# A helical minibinder for an IS200/IS605 family transposase

The target is an IS200/IS605 family transposase from Muribaculaceae, or possibly one domain of it: MSKVNALFHIVFATKDRRPFLLDTFREDLHKVINDIIISKKSRLHSINSVTDHLHMLVDLNPTVSISELIAAVKACAHNWMKTDSRAALFNGWCSGYYACSCSPSHKTSIETYILRQTEHHAIHLFDKEIQKMCDVWNLSYHPEDLK

The starting design is an 89-residue minibinder: GLLEELEILRKAAVEILKYQILRLEVTIEDMDELIKEKKEKEGKISNKEFAKRYKELLEKFERTIEWTIEIMGLIVKKALKALEEMAKQ

Modelled complex:
């Protein structure tokens, strides 16, 4: 029996960072995303969104690529939002994403970070948060990647 | 119905406007931080680098204002259309 730990912290934003992920439907959106992740044989550990971007911590099934998972989440979430009048202003996701693999020992600290996002913190530190993630995981960051 | 749509639009306008104001405040904080950095690290930040970074913040500030006006305008147009339809009933 093979054992795989493929834990990812994933971040992506609304198209042009438009402020269209409104509080009135966020909880339902998170439930929809959870169902999509389950359909990809994966597990959602934590999720939070603010008005213009979303964080997830996902245990990725080794038979599914990260790009396939994220594409499915973006596409299916958008399709669901098209059916909900509360999301009428939503006009899409940015084309890019950031994802960093995470050690199991860091799981709780990342979950706490995700769950405690505030709007001011998210705005003020968004680019710095992505830079920090990239620095820790030796990834290059280009500000245009999530716009 | 139409009353529900108007309620959704009103709540959206309030939340979006609050978020955009917060964006403007954060941009101002970034401007203040850059000025402090220039003063504290004399010789490490060139006038050219300072000008480039400060210009980018000014453009971000302006763009946020433009987007806010556009979005509020869209919301007002949708609300006026809903009122027009209500008046026909």
């Amino acid at each position: 029996m093979s054992k795989v730990n493929a834990l990812f912290h994933i971040v992506f934003a609304t198209k042009d960072r438009r402020p269209f992920l409104l509080d009135t439907f966020r909880e339902d959106l998170h439930k929809v995303i959870n169902d999509i992740i389950i359909s990809k044989k994966s597990r959602l550990h934590s999720i939070n969104s603010v008005t213009d971007h979303l964080h997830m911590l996902v245990d990725l099934n080794p038979t599914v690529s990260i790009s396939e998972l994220i594409a499915a989440v973006k596409a299916c979430a958008h399709n669901w939002m098209k059916t909900d009048s509360r999301a009428a202003l939503f006009n899409g996701w940015c084309s890019g994403y950031y994802a960093c693999s995470c050690s199991p020992s860091h799981k709780t600290s990342i979950e706490t970070y995700i769950l405690r996002q505030t709007e001011h913190h998210a705005i003020h530190l968004f680019d710095k948060e992505i830079q920090k993630m990239c620095d820790v995981w030796n990834l290059s960051y280009h500000p245009e990647d999530l716009k | 119905g139409l009353l529900e749509e108007l309620e959704i639009l009103r709540k959206a306008a309030v939340e979006i406007l609050k978020y955009q104001i917060l964006r403007l405040e954060v941009t101002i904080e970034d401007m203040d931080e850059l000025i402090k950095e220039k003063k504290e690290k004399e010789g490490k930040i060139s006038n050219k680098e300072f000008a480039k970074r400060y210009k980018e913040l000014l453009e971000k500030f302006e763009r946020t204002i433009e987007w806010t006006i556009e979005i509020m305008g869209l919301i007002v147009k949708k609300a006026l259309k809903a009122l027009e339809e209500m008046a026909k009933q």

The site on the target is made largely of loops, including the stretch from Asp16 to Thr24, Thr51 and Asp52, and the region around Leu89. A helical segment bearing Glu119, His120, Ile123 and Lys128 lies alongside. The binder meets this surface with two helices.

All structures and binding changes described here come from computation, and none has been observed in an experiment. Each step mutates the binder and compares the result with the reference, the best design up to that point.

## 1. Position 16

Once methionine is adopted in place of Ile16, the binder is predicted to hold the target more loosely. Ile16, on the first helix, rests against the target's Pro19, Phe20 and Leu22. The variant cannot be placed reliably, so its contacts are unknown. This nonpolar patch may suit a compact, branched side chain better than a long, flexible one. Isoleucine stays.

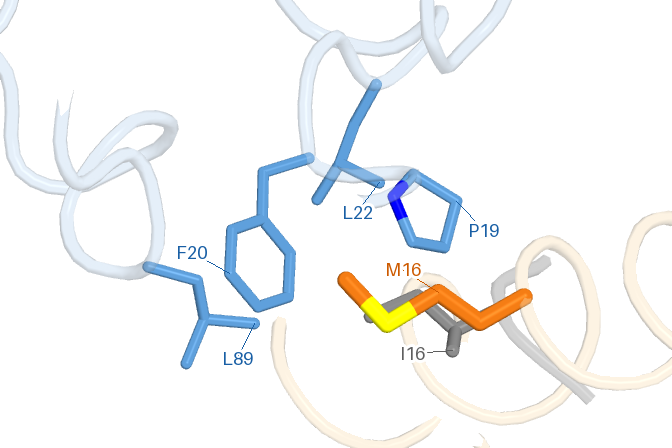
Methionine in place of Ile16 near the target's Pro19, Phe20, Leu22 and Leu89, with the old side chain gray, the new one orange and target residues blue. Only one of the repeated predictions is pictured each time, with dashes for its possible hydrogen bonds; some don't hold up in repeat predictions, and the text doesn't count them.

## 2. Position 33

The variant with threonine in place of Glu33 is predicted to engage the target about as strongly as the reference does. Glu33, farther along the first helix, forms a salt bridge with the target's Lys128, whereas threonine finds no lasting partner. The binder's Arg23 also stops packing against the target's Arg17. The ion pair seems to contribute little, as is common where water competes for the charges. The reference is unchanged.

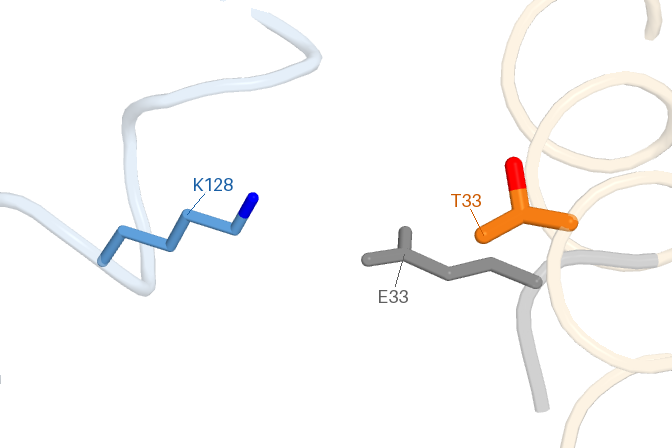
Threonine in place of Glu33, shown with the target's Lys128.

## 3. Position 23

Assuming the binder acquires asparagine in place of Arg23, the complex is expected to be less stable. This first-helix arginine donates a hydrogen bond to the backbone of the target's Arg17, despite their like charges. It also packs against Arg17 and Ile123 and pairs with Asp52. No dependable arrangement emerges for the variant, but asparagine is probably too short to span these partners. Arginine is retained.

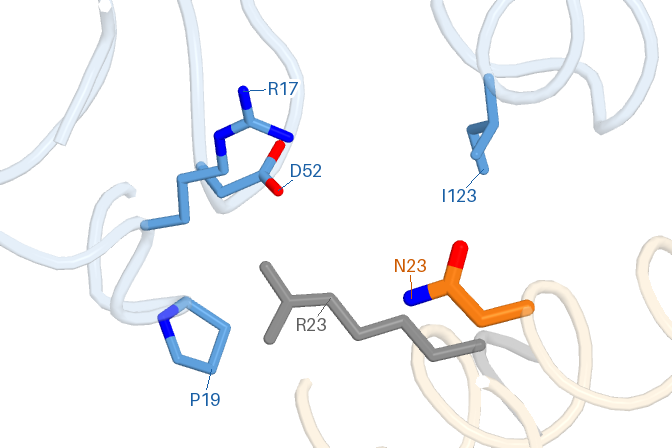
Asparagine in place of Arg23, shown with the target's Arg17, Pro19, Asp52 and Ile123.

## 4. Positions 29, 33 and 70

With aspartate in place of Glu29, glutamine in place of Glu33 and asparagine in place of Glu70, predicted binding is worse. In the reference, Glu29 packs against and hydrogen-bonds to the target's His120, Glu33 pairs with Lys128, and Glu70, on the second helix, pairs with Arg18. The mutations shorten the first side chain and neutralize the other two, and the variant's position on the target is uncertain. Step 2 makes the Lys128 bridge an unlikely sole cause, but the effects cannot be separated. All three are discarded.

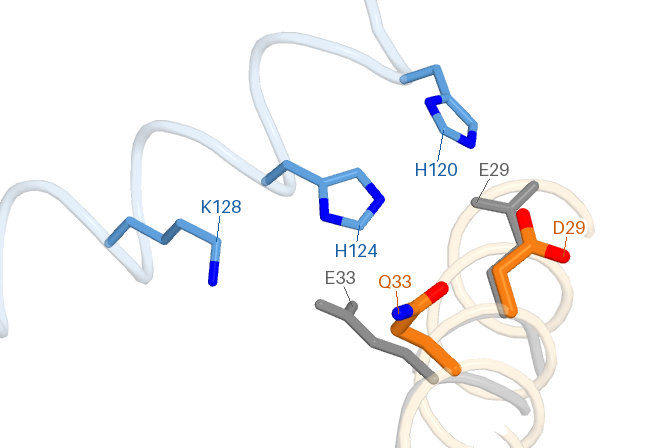
Aspartate in place of Glu29 and glutamine in place of Glu33, shown with the target's His120, His124 and Lys128.

## 5. Positions 22, 33 and 74

This step examines tryptophan in place of the binder's Leu22, glutamine in place of Glu33 and isoleucine in place of Leu74, and the prediction is reduced binding. The binder's Leu22 lies against Glu119, His120 and Ile123 of the target helix, while Leu74, on the second helix, touches the target's Leu89. Glutamine again removes the charge facing Lys128. A bulky indole could crowd the target helix, though this is conjecture with three mutations and no trustworthy model of the complex. None is kept.

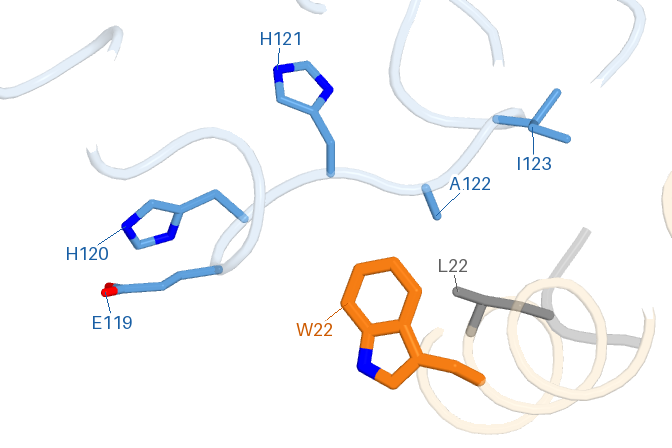
Tryptophan in place of the binder's Leu22, shown with the target's Glu119, His120, His121, Ala122 and Ile123.

## 6. Positions 8, 19 and 20

With tyrosine in place of Ile8, phenylalanine in place of Tyr19 and histidine in place of Gln20, there is reason to expect weaker binding. All three lie on the first helix. Ile8 contacts the target's Ser85 and Arg86, and Gln20 grazes Pro19. Tyr19 sits among the target's Pro19, Thr51, Asp52, Glu119 and Ile123 and hydrogen-bonds to Asp52, which the phenylalanine ring cannot do. The variant has no well-defined placement, however, and no single mutation can be blamed. The starting design remains the reference.

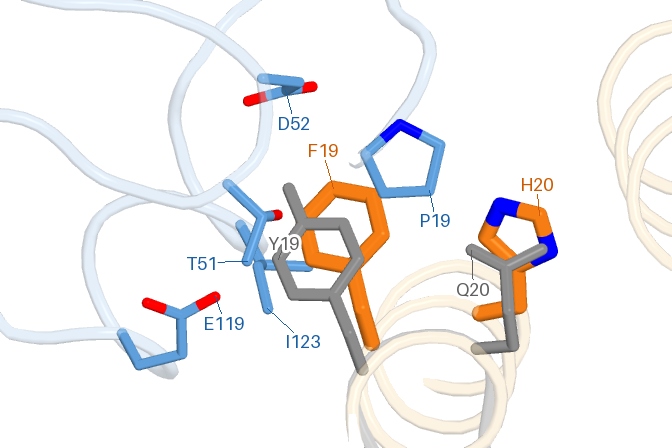
Phenylalanine in place of Tyr19 and histidine in place of Gln20, shown with the target's Pro19, Thr51, Asp52, Glu119 and Ile123.

## 7. Position 15

Once glutamine is adopted in place of Glu15, the binder is predicted to hold the target more tightly. The glutamate, on the first helix, packs against the target's Leu22 and Asp23, hydrogen-bonds to the Asp23 backbone and pairs with Arg26. Glutamine gives up the salt bridge, keeps the rest, and adds hydrogen bonds to the Leu21 backbone, Asp23 and Thr51. An amide can donate as well as accept hydrogen bonds, which probably suits this oxygen-rich spot better than a carboxylate does.

Nearby, the binder's Lys11 now meets Thr24 and Gln20 settles against Pro19, while Ile8 leaves Ser85. This variant becomes the reference.

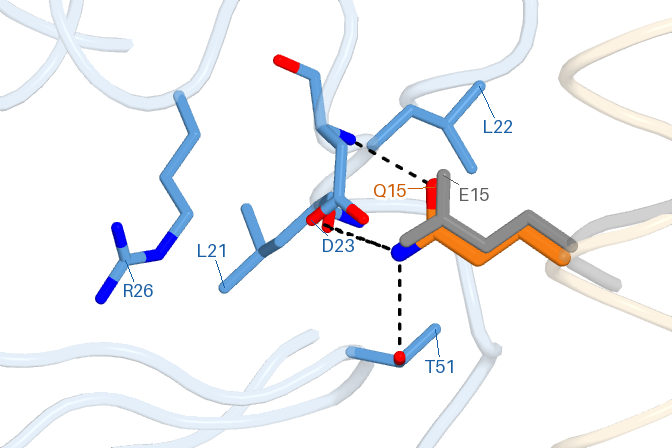
Glutamine in place of Glu15, shown with the target's Leu21, Leu22, Asp23, Arg26 and Thr51.

## 8. Positions 12, 22 and 67

The variant with phenylalanine in place of Ala12, methionine in place of the binder's Leu22 and glutamate in place of Trp67 is predicted to engage the target far less strongly than the reference does. Ala12, on the first helix, only brushes the target's Leu22, whereas phenylalanine presses on Leu22, Arg86 and Leu89. Methionine keeps leucine's partners. On the second helix, Glu67 gives up tryptophan's contact with Asp16 but forms a salt bridge with Arg18.

The binder's Gln15 meanwhile loses its hydrogen bonds to Leu21 and Thr51, and Lys11 parts from Thr24. The new ring may wedge the first helix away from the loop, although it is not tested alone. The set is dropped.

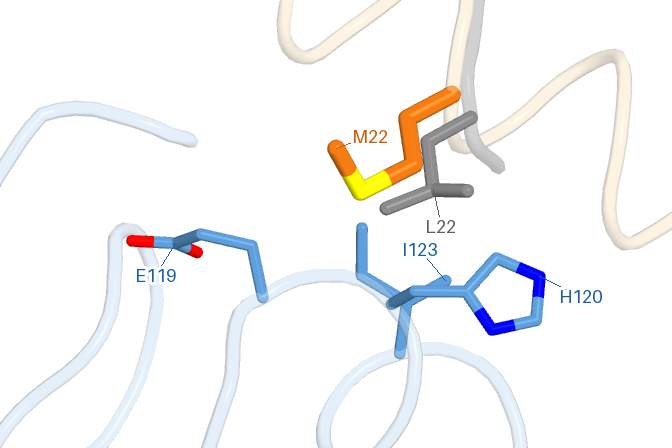
Methionine in place of the binder's Leu22, shown with the target's Glu119, His120 and Ile123.

## 9. Positions 12, 19 and 63

Assuming the binder acquires valine in place of Ala12, glutamine in place of Tyr19 and aspartate in place of Arg63, the complex is expected to be much less stable, and its geometry cannot be established. Valine adds bulk beside the target's Leu22, and glutamine removes the ring lodged among Thr51, Asp52, Glu119 and Ile123. Aspartate reverses a second-helix charge that only skims the target's Glu144. Any of these could contribute, and the reference stands.

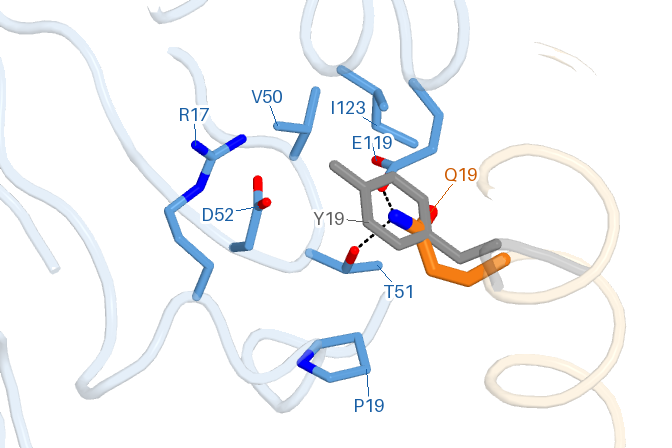
Glutamine in place of Tyr19, shown with the target's Arg17, Pro19, Val50, Thr51, Asp52, Glu119 and Ile123.

## 10. Position 19

With tryptophan in place of Tyr19, predicted binding is essentially unaffected. The indole keeps tyrosine's packing against the target's Thr51, Asp52, Glu119 and Ile123 and extends to Pro19 and Val50, but the hydrogen bond to Asp52 disappears. Broader packing seems roughly to offset the lost polar contact. Tyrosine stays in the reference.

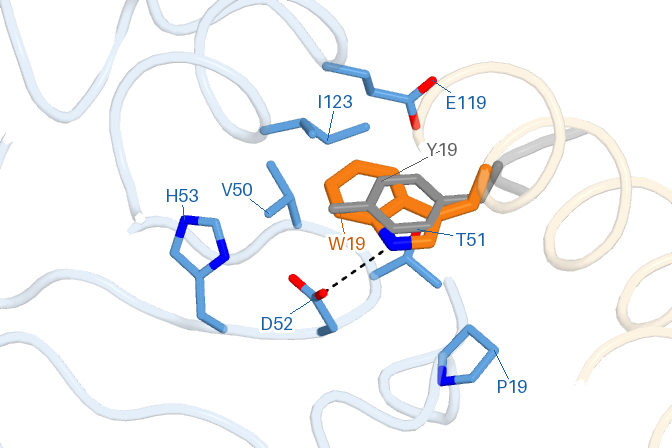
Tryptophan in place of Tyr19, shown with the target's Pro19, Val50, Thr51, Asp52, His53, Glu119 and Ile123.

## 11. Positions 19, 45 and 78

This step combines tryptophan in place of Tyr19, leucine in place of Ile45 and methionine in place of Lys78, and the prediction is enhanced binding. Tryptophan makes the same exchange as in step 10. Position 45 lies in a binder loop and has no persistent target contact with either side chain. On the second helix, methionine, like lysine, only grazes the target's Ala88 and Leu89.

Since tryptophan alone is neutral, the gain appears to need at least one of the other mutations. An uncharged side chain may be more comfortable beside Leu89, but the contacts do not explain the result. All three enter the reference.

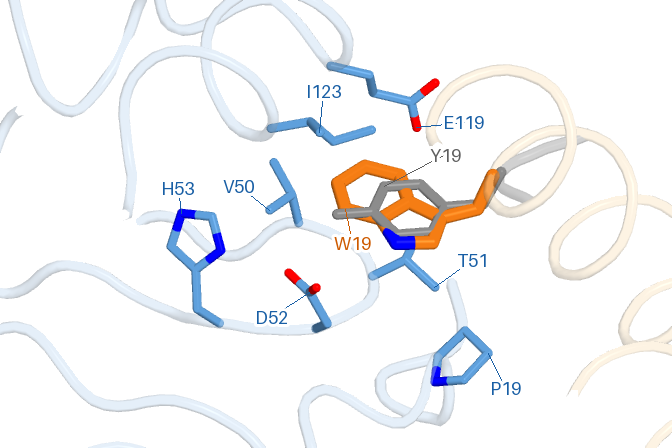
Tryptophan in place of Tyr19 in the triple variant, shown with the target's Pro19, Val50, Thr51, Asp52, His53, Glu119 and Ile123.

## 12. Position 29

With valine in place of Glu29, there is reason to expect binding that is neither stronger nor weaker. In this reference the glutamate makes only glancing contact with the target's His120, and valine has no steady partner. The binder's Arg23 also moves away from the like charge of the target's Arg17. Position 29 appears to carry little of the interface, and glutamate remains.

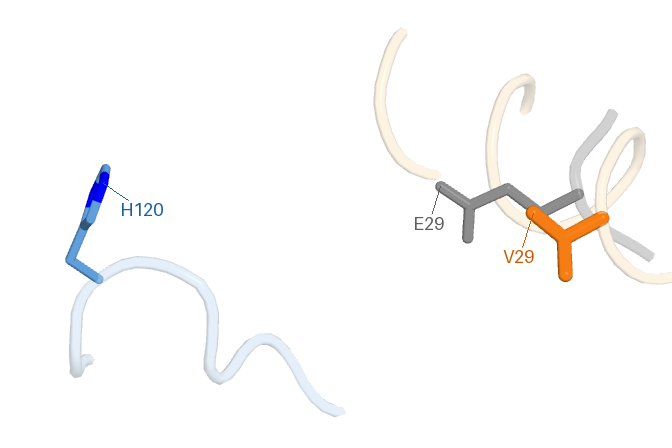
Valine in place of Glu29, shown with the target's His120.

## 13. Position 12

Once methionine is adopted in place of Ala12, the binder is predicted to hold the target more loosely. Where alanine scarcely reaches the target's Leu22, methionine packs against both Leu22 and Leu89. Yet the binder's Gln15 loses its hydrogen bond to the Leu21 backbone, as it does in step 8. Every variant that enlarges position 12 fares worse, and this single mutation suggests that a small residue lets the helix approach the loop closely. Alanine is kept.

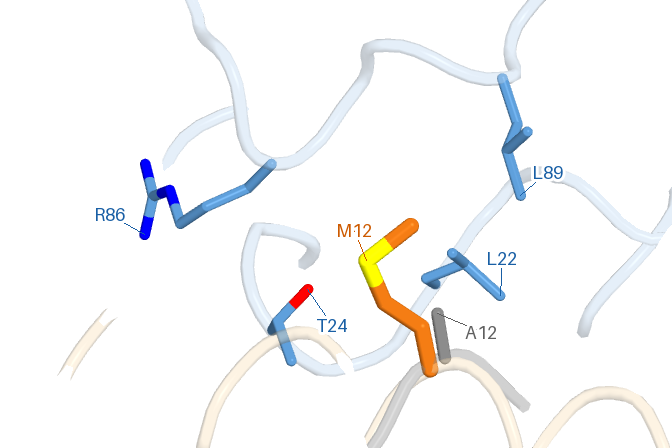
Methionine in place of Ala12, shown with the target's Leu22, Thr24, Arg86 and Leu89.

## 14. Position 67

The variant with methionine in place of Trp67 is predicted to engage the target more strongly than the reference does. Tryptophan lies against the target's Asp16 and Arg18, and methionine against Arg18 alone. Farther along the second helix, Met78 now packs on the target's Leu89, while the binder's Arg23 loses its salt bridge to Asp52. A slimmer, uncharged side chain may let the second helix seat better, though the contacts offer only partial support. This variant becomes the reference.

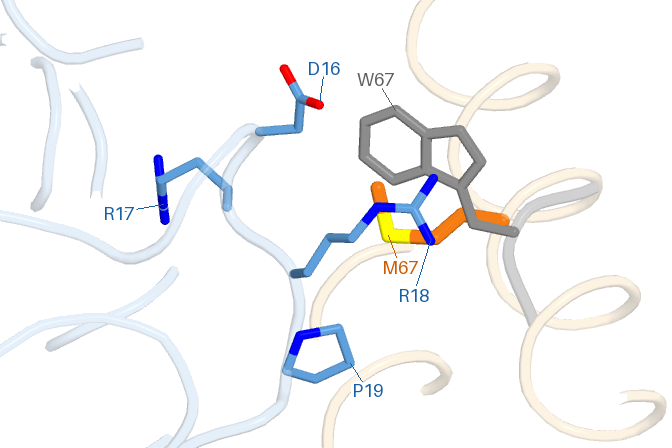
Methionine in place of Trp67, shown with the target's Asp16, Arg17, Arg18 and Pro19.

## 15. Positions 15, 19 and 74

Assuming the binder acquires glutamate in place of Gln15, tyrosine in place of Trp19 and glutamate in place of Leu74, the complex is expected to be less stable. Glu15 recovers the salt bridge to the target's Arg26, but forfeits the amide's extra hydrogen bonds and sits near the like charge of Glu119. Tyr19 trades contact with Val50 for the hydrogen bond to Asp52, and Glu74 abandons leucine's packing on Leu89.

Elsewhere the binder's Lys11 leaves Thr24, Arg23 regains its packing on Arg17 and its bridge to Asp52, and Val26 meets His120. Steps 7 and 10 point toward position 15 more than position 19, and the charge at position 74 may add to the cost. None is carried forward.

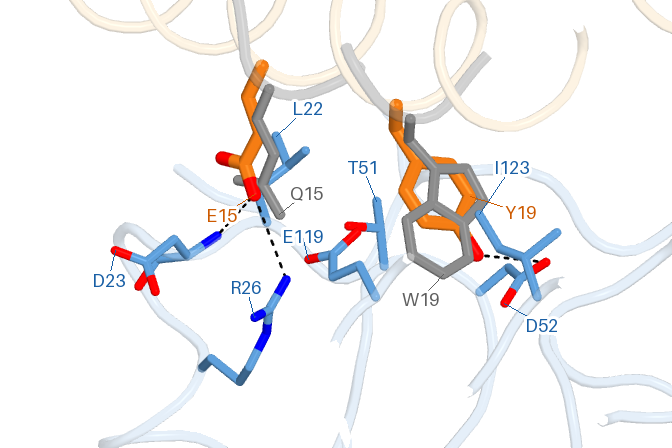
Tyrosine in place of Trp19 and glutamate in place of Gln15, shown with the target's Leu22, Asp23, Arg26, Thr51, Asp52, Glu119 and Ile123.

## 16. Position 30

With asparagine in place of Asp30, predicted binding is about the same. The aspartate, on the first helix, pairs with the target's Lys128, whereas asparagine merely brushes His124. As in step 2, removing one bridge to this lysine seems to cost little. The reference is unchanged.

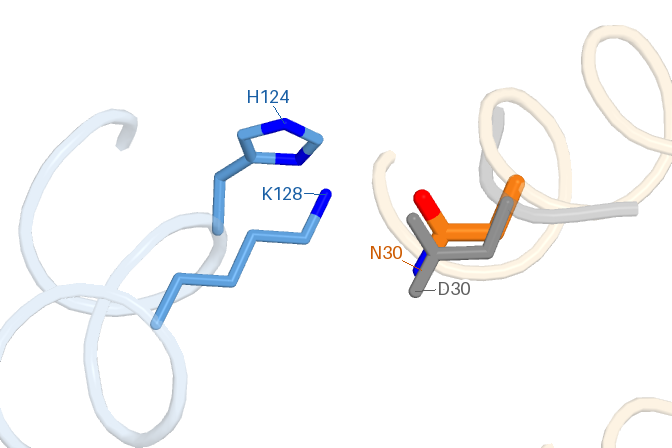
Asparagine in place of Asp30, shown with the target's His124 and Lys128.

## The resulting design

The best design overall is the variant from step 14: GLLEELEILRKAAVQILKWQILRLEVTIEDMDELIKEKKEKEGKLSNKEFAKRYKELLEKFERTIEMTIEIMGLIVKMALKALEEMAKQ

It differs from the start by Gln15, Trp19, Leu45, Met67 and Met78. Its predicted binding is far better, and its interface is modelled with confidence.

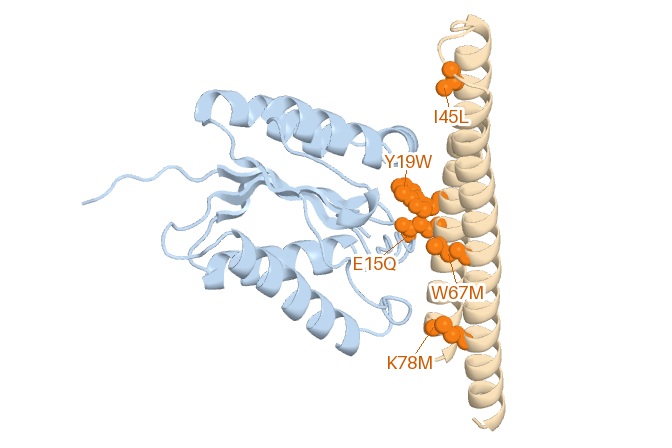
The whole final complex, with the target pale blue, the binder pale orange and the side chains that differ from the start as orange spheres.

## What this target wants from a binder

The predictions favor a first helix fitted closely to the target loop between Arg17 and Thr24. They point to a small alanine at binder position 12, a neutral amide at 15, a branched isoleucine at 16 and the long reach of arginine at 23. Position 19 accepts tyrosine or tryptophan between Thr51, Asp52 and Ile123. The binder's Leu22 and Val26 also rest on Ile123, though neither is tested alone.

On the second helix, the predictions favor methionine over tryptophan at 67, beside the target's Arg18. The best design also pairs Glu70 with that arginine, sets Ile71 against Pro19 and Phe20, and surrounds Leu89 with nonpolar residues at 74, 75 and 78, although their separate contributions are unresolved.

The changes to avoid, by these predictions, are added bulk at 12, a negative charge at 15, methionine at 16 and asparagine at 23. The acidic residues at 29, 30 and 33 can each be replaced singly with little computed effect. Extra contacts and salt bridges are no guarantee of improvement, particularly when they come at the expense of the hydrogen bonds made by Gln15.